Student: The target is ChrB protein, from a mine drainage metagenome: MTWVTERRPHVDRCASAWFIRRFVDGKAVFRFIERGETIPRGSIPYDLPSAALGHHGRLVTFDALLAKYPRKDGGLSRMADLVRDIDLGIFRLPESHGLDHILYGLLLAEADDREILRQTHPIFEGLYRYLGGEGET

The starting nanobody, numbered sequentially, is: EVQLVESGGGLVQPGGSLRLSCAASGRTIDDYNMGWFRQAPGQEREFVALIVHSDGYTDYSDSAKGRFTISRDNAKNTVYLQMNSLKPEDTGVYFCAAKLSSYGGRRYWGQGTQVTVSS

Modelled complex:
Amino acid sequence: MTWVTERRPHVDRCASAWFIRRFVDGKAVFRFIERGETIPRGSIPYDLPSAALGHHGRLVTFDALLAKYPRKDGGLSRMADLVRDIDLGIFRLPESHGLDHILYGLLLAEADDREILRQTHPIFEGLYRYLGGEGET
Amino acid sequence: EVQLVESGGGLVQPGGSLRLSCAASGRTIDDYNMGWFRQAPGQEREFVALIVHSDGYTDYSDSAKGRFTISRDNAKNTVYLQMNSLKPEDTGVYFCAAKLSSYGGRRYWGQGTQVTVSS
Repeated sequence: MTWVTERRPHVDRCASAWFIRRFVDGKAVFRFIERGETIPRGSIPYDLPSAALGHHGRLVTFDALLAKYPRKDGGLSRMADLVRDIDLGIFRLPESHGLDHILYGLLLAEADDREILRQTHPIFEGLYRYLGGEGET
Repeated sequence: EVQLVESGGGLVQPGGSLRLSCAASGRTIDDYNMGWFRQAPGQEREFVALIVHSDGYTDYSDSAKGRFTISRDNAKNTVYLQMNSLKPEDTGVYFCAAKLSSYGGRRYWGQGTQVTVSS
């Protein structure tokens, strides 16, 4: 399936893409649009203004994905805590500053958003396994 | 660029109350998640309270729950921290922080206001 989101993905959109590829759609293709552009027909939008898979108050897009595709997995719950910690600006968790700096630095260094998702996938996979996640390769 | 100035700190006895203010300028705070952090001498800056821009959801550290209340007044471009039942452990410099909810938002800090709780 083609999944579509806004250009210049940061922590929430990158974590969401990792989850989609890892657990929802192993053949996921990601496209990036400007805010306000027409959503491609037959694509699944996430983290866009009108998307069902998006922010709702204190919840981030990653939370919406976990609600739609529920799994009994404490590693995913801890990942959601971390994504919220960074995206909401709390920075209470030990990983938050480092992950934020790395992802922000990648956005500064890389103009191709598909490449950002490719480079961040192993980062989230490693983090997931450290947080006690299941589903090893 | 948003600029933040904290005020309302001071010396207070244990059990007392203080109300901190964070006045923002340069940009409106409507799209910012706003927070309070504190730093005791020799310690790292720690989270105290958050208020989310979109729906006003609030969150608190374990030590602040039930005693502190964060609020915002977008018309005055100001965030508040009401601190009740203060303890000596609450002593430190209190910083206001702002983070855009959208892409690329850096976290902005004020210069801090000193809170001292002593018997």

Tutor: Every structure and binding outcome here comes from computation, not experiment.

Student: Binder R107, in CDR3, rests against target F91. What does R107→D do?

Tutor: Predicted binding is reduced, so the starting design remains the current lead. The variant cannot be placed reliably on the target. The swap reverses a charge, and this patch may disfavor an acid.

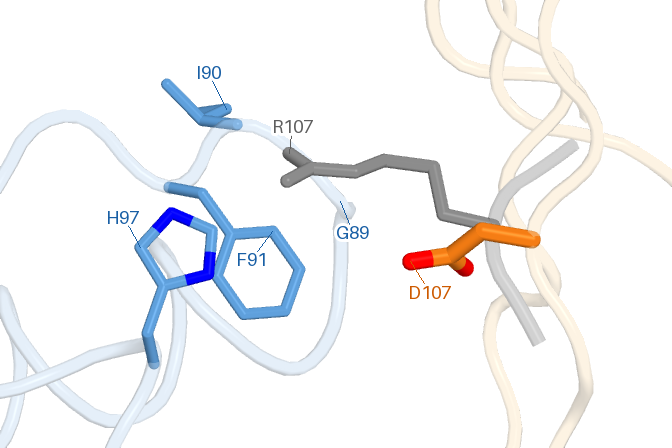
R107→D overlaid on the earlier pose near target G89, I90, F91 and H97, with the old side chain gray, the new one orange and target residues blue. These views use one predicted model apiece and draw its polar contacts as dashes; the discussion ignores those that don't recur across predictions.

Student: Binder D59, in CDR2, forms a salt bridge with target R92. What about D59→S?

Tutor: It is predicted to diminish binding, and no dependable pose emerges. Serine is short and neutral, so losing the charge pairing is the likely cause.

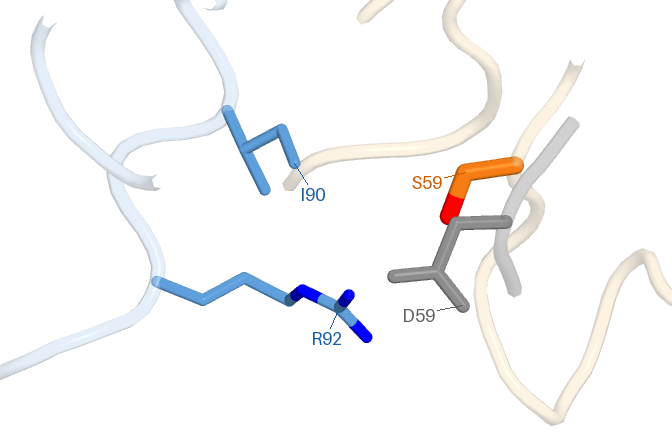
D59→S beside target I90 and R92.

Student: Binder Y57, also in CDR2, lies against target R58. How does Y57→W fare?

Tutor: Predicted binding is essentially unchanged, and the swap is not kept. Tryptophan also leans on R58, suggesting either aromatic ring can cover that arginine.

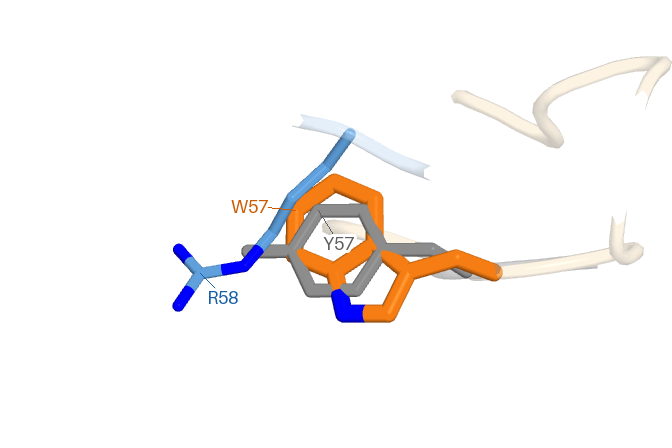
Y57→W beside target R58.

Student: Back at binder R107, which contacts target F91, what does R107→T do?

Tutor: Predicted binding stays about level, so arginine remains. Threonine only grazes F91. Since a small neutral residue is tolerated, aspartate's problem is probably its negative charge.

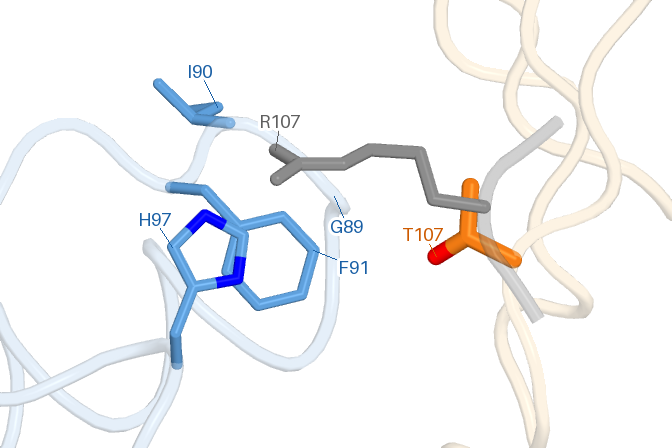
R107→T near target G89, I90, F91 and H97.

Student: And D59→Q, at the binder's salt bridge to target R92?

Tutor: Predicted binding is weaker, and the variant's placement is uncertain. Glutamine is longer than serine and can hydrogen-bond, yet neither substitutes for aspartate, which points to a need for the charge.

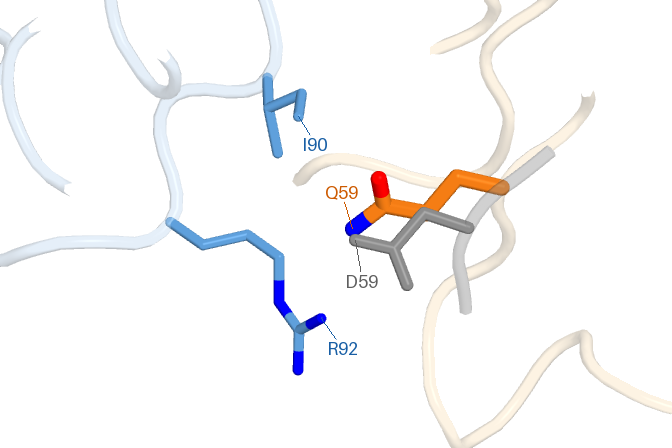
D59→Q beside target I90 and R92.

Student: Binder G104, in CDR3, just brushes the target's Y104. What happens with G104→Y?

Tutor: Predicted binding is improved, and this variant becomes the current lead. The new ring nestles against target R8, H10, Y104 and L107. Elsewhere, binder Y103 gains a hydrogen bond to target R35, and binder R107 meets target G89. Tyrosine plausibly covers a partly polar, partly hydrophobic surface that glycine leaves bare.

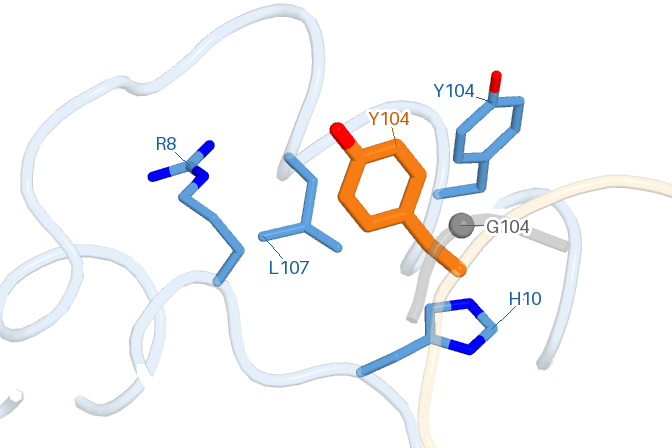
G104→Y with target R8, H10, Y104 and L107.

Student: Binder N33, in CDR1, grazes target D87 and L88, while binder S102, in CDR3, hydrogen-bonds to target H55. What about N33→L with S102→R?

Tutor: Together they are predicted to diminish binding. L33 contacts target L88. R102 forms salt bridges with target E6 and D47 and backbone-mediated hydrogen bonds with R13 and D47, but sits near the target's positive R13 and R35. Binder Y104 adds contacts with target V11 and L103, while binder L50 loses target L88. Repulsion may outweigh the gains, though neither swap can be blamed alone.

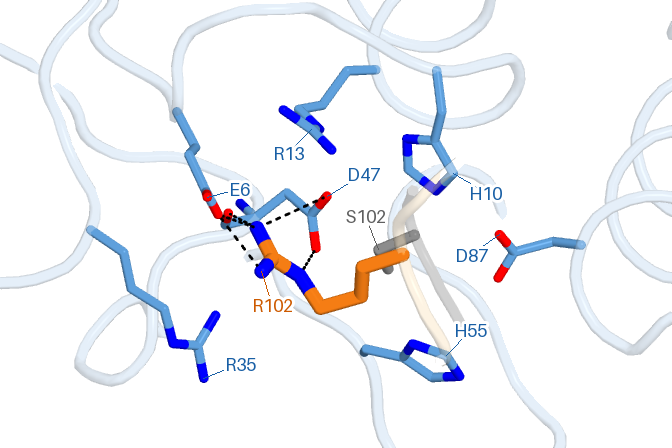
S102→R among target E6, H10, R13, R35, D47, H55 and D87.

Student: Suppose that lightly engaged N33 changes alongside binder G105, a CDR3 residue with no lasting contact: N33→F with G105→I?

Tutor: Predicted binding is reduced. F33 meets target L88, I105 meets target H10 and Y104, and binder Y103 reaches target P49. However, binder Y104 loses those same H10 and Y104 contacts, and binder K99 loses target G89. Isoleucine may displace its neighbor, but the swaps' effects cannot be separated.

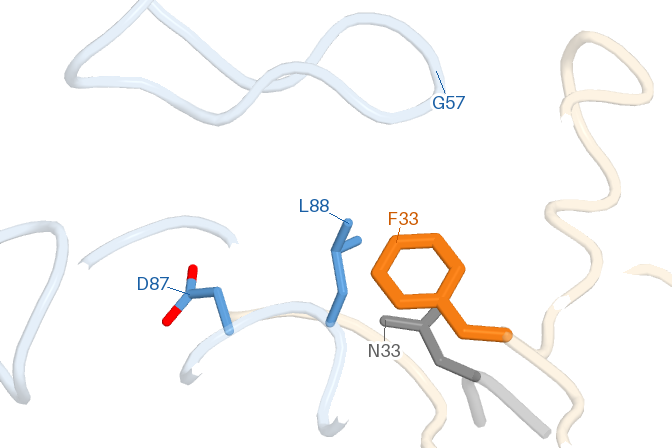
N33→F near target G57, D87 and L88.

Student: Binder R106, in CDR3, has no consistent target partner. What does R106→V do?

Tutor: Predicted binding is weaker. Valine finds no partner either, while binder L50 loses target L88 and binder R107 loses target G89. Direct contacts at 106 do not explain this; a shift in the loop might.

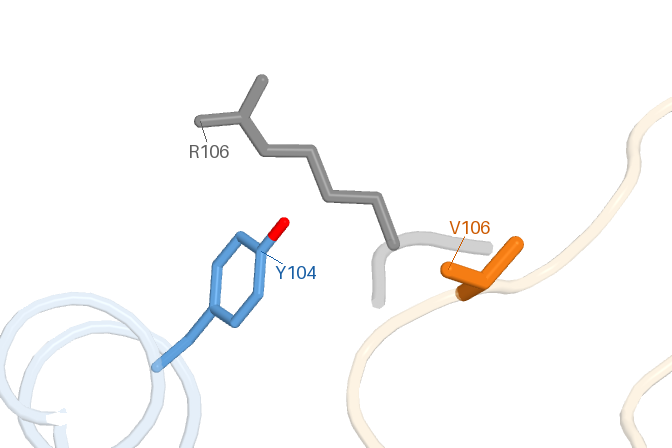
R106→V near target Y104.

Student: Binder V52, in CDR2, sits against target G57. How about V52→F?

Tutor: Predicted binding is greatly reduced, with no trustworthy pose. Contact with glycine implies a close approach to the target backbone, probably leaving no room for a phenyl ring.

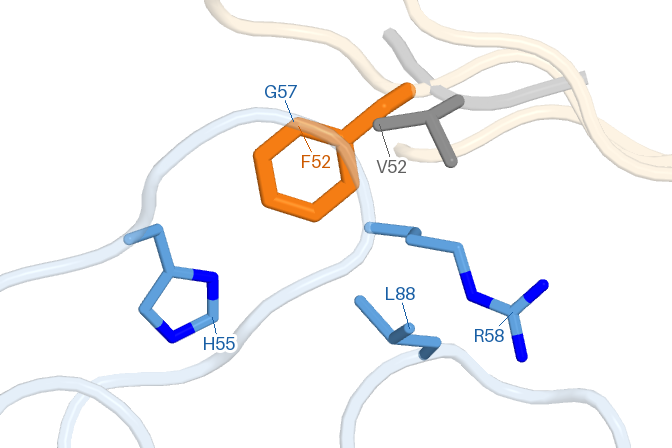
V52→F near target H55, G57, R58 and L88.

Student: Binder Y104 touches target R8, H10, Y104 and L107. What follows from Y104→L?

Tutor: The swap is predicted to diminish binding. Leucine keeps only target Y104 and L107. Binder K99 and R107 also lose target G89, and binder Y103 loses its hydrogen bond to target R35. Leucine seems to serve the hydrophobic side of the patch without spanning to the polar side.

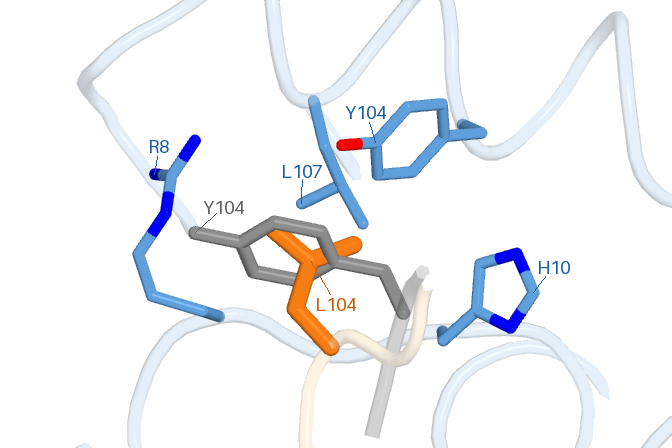
Y104→L with target R8, H10, Y104 and L107.

Student: Binder L100, in CDR3, makes no sustained contact with the target. And L100→E?

Tutor: Predicted binding is stronger, so the current lead now carries G104→Y and L100→E. Glutamate makes no sustained contact either, but binder K99 gains a salt bridge to target D100, and binder Y103 gains contact with target R8 and a backbone hydrogen bond to R13. Binder Y103, Y104 and R107 release target R35, H10 and G89, respectively. The benefit looks indirect, perhaps through a resettling of CDR3.

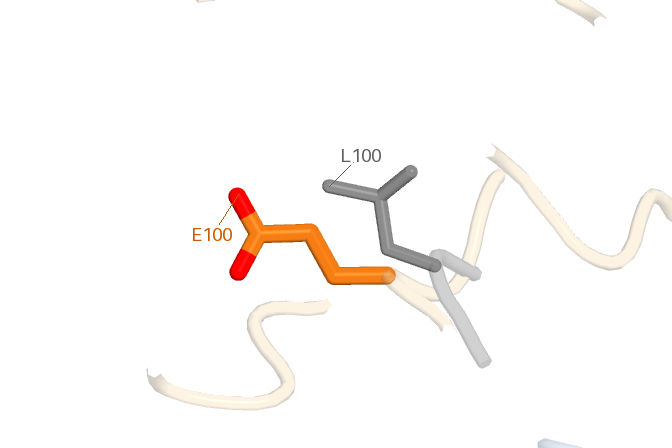
L100→E, with no target residue close enough to draw.

Student: In CDR2, binder D55 skims target G57, and binder Y57 leans on target R58. What about D55→L with Y57→P?

Tutor: Predicted binding is reduced. L55 has no stable partner, while P57 touches G57 and R58. Binder K99 trades target D87 for I86, and binder R107 gains a hydrogen bond to target H97. Proline may distort the loop, or leucine may be left exposed; the pair does not reveal which.

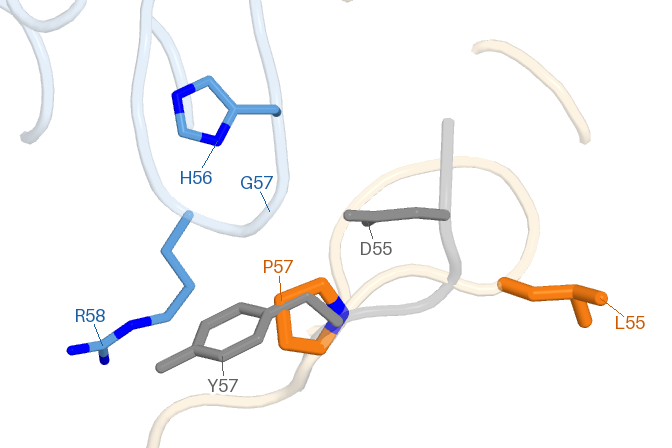
Y57→P and D55→L near target H56, G57 and R58.

Student: Binder Y104 now rests on target R8, Y104 and L107. What does Y104→N do?

Tutor: It gives weaker predicted binding. Asparagine scarcely reaches target Y104, binder K99 loses its bridge to target D100, and binder Y103 leaves target R8. With glycine, leucine and asparagine all trailing tyrosine, a large ring appears to matter.

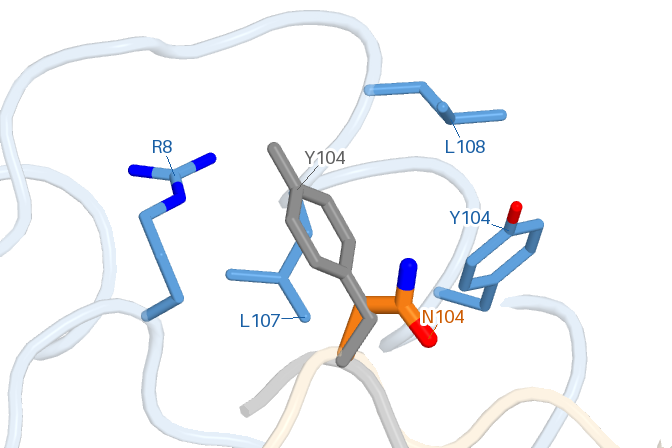
Y104→N near target R8, Y104, L107 and L108.

Student: Binder S101, in CDR3, lightly touches target R35. How does S101→T fare?

Tutor: Predicted binding is about the same, and serine stays. Threonine's contact with R35 is equally faint, so its extra methyl group apparently adds little.

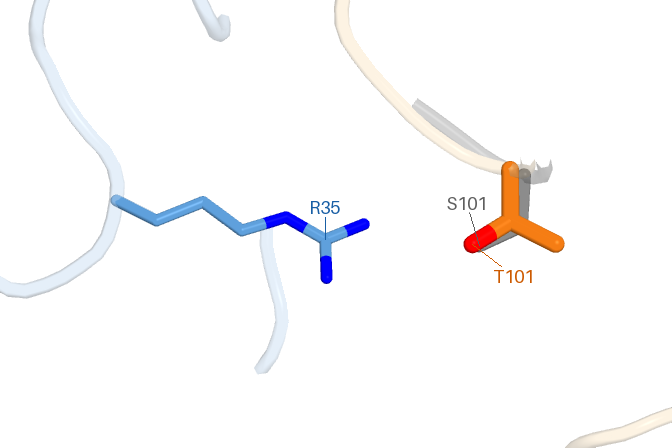
S101→T beside target R35.

Student: Binder L50, in CDR2, presses against target L88 and I90. What about L50→V?

Tutor: It is predicted to boost binding and joins the current lead. Valine keeps only I90, but binder K99 gains target I86, and binder R107 hydrogen-bonds to target H97. A smaller hydrophobic side chain may let the surrounding interface settle closer.

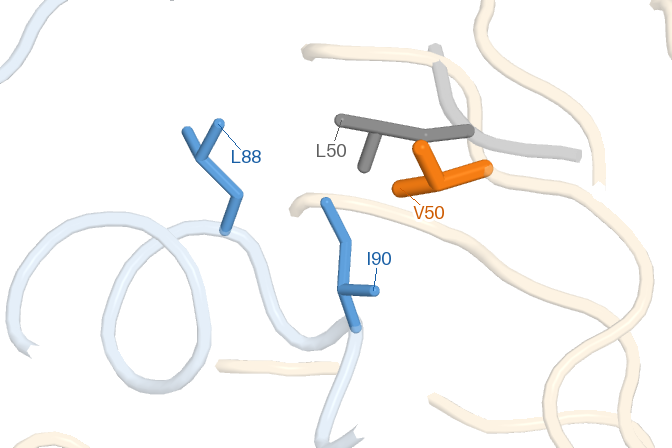
L50→V beside target L88 and I90.

Student: Binder K99, in CDR3, lies along target I86, D87, G89 and F91 and pairs with target D100. What happens with K99→L?

Tutor: Predicted binding is far weaker. Leucine retains only G89. Binder N33 loses its hydrogen bond to the target's D87 backbone and its contact with L88, and binder Y103 loses a backbone hydrogen bond to target E6. Lysine probably anchors this region by combining a long chain for packing with a charged tip.

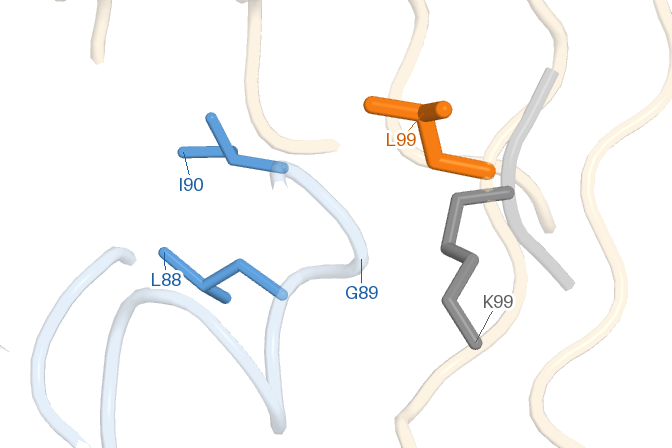
K99→L near target L88, G89 and I90, with the old binder overlaid on the new pose.

Student: Binder Y57 contacts target R58, while binder R107 touches target F91 and hydrogen-bonds to H97. What about Y57→W with R107→K?

Tutor: Predicted binding is improved, making this variant the current lead. W57 stays on R58. K107 keeps F91 and H97, adding a hydrogen bond to target H101 and a salt bridge with target D100. Y57→W alone makes little difference in the starting design, so lysine is the likelier contributor, though the background has since changed.

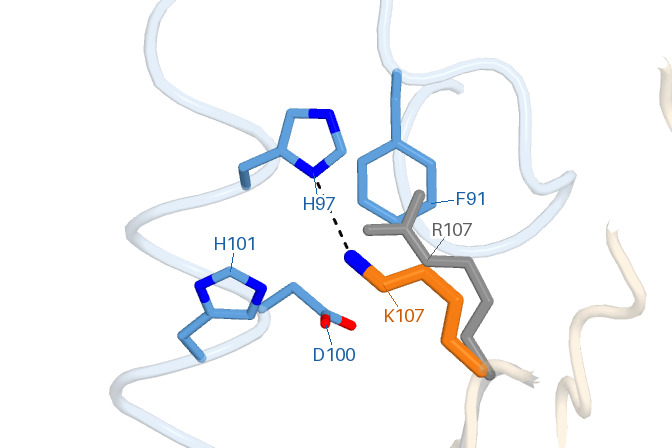
R107→K with target F91, H97, D100 and H101.

Student: Which design comes out best overall?

Tutor: That one, carrying L50→V, Y57→W, L100→E, G104→Y and R107→K. Its predicted binding is far stronger than the starting design's, and its interface is modelled with confidence. Its sequence is: EVQLVESGGGLVQPGGSLRLSCAASGRTIDDYNMGWFRQAPGQEREFVAVIVHSDGWTDYSDSAKGRFTISRDNAKNTVYLQMNSLKPEDTGVYFCAAKESSYYGRKYWGQGTQVTVSS

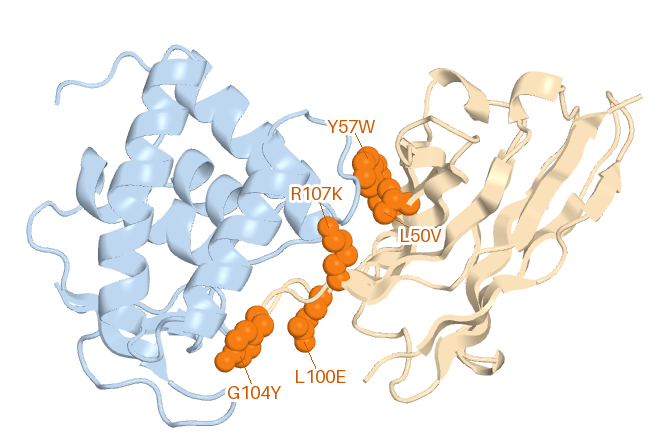
The whole final complex, with the target pale blue, the binder pale orange and side chains that differ from the start as orange spheres.

Student: So what does this target want from a binder?

Tutor: The predictions favor complementary charges: binder lysines at 99 and 107 facing target D100, and aspartate at 59 facing target R92. They favor a large aromatic residue, here tyrosine, at binder 104 to span target R8, Y104 and L107, while binder Y103 makes backbone hydrogen bonds to target E6 and R13.

The target's L88, I90 and F91 suit a hydrophobic surface, supplied by binder framework residues F37 and F47 and compact valines at 50 and 52. Either tyrosine or tryptophan at binder 57 covers target R58. Positions with little direct contact matter too, with glutamate preferred over leucine at binder 100 and arginine over valine at 106.

On the binder, the predictions most strongly disfavor bulk at 52 and losing the lysine at 99. They also disfavor neutralizing 59, shrinking 104 and placing an acid at 107.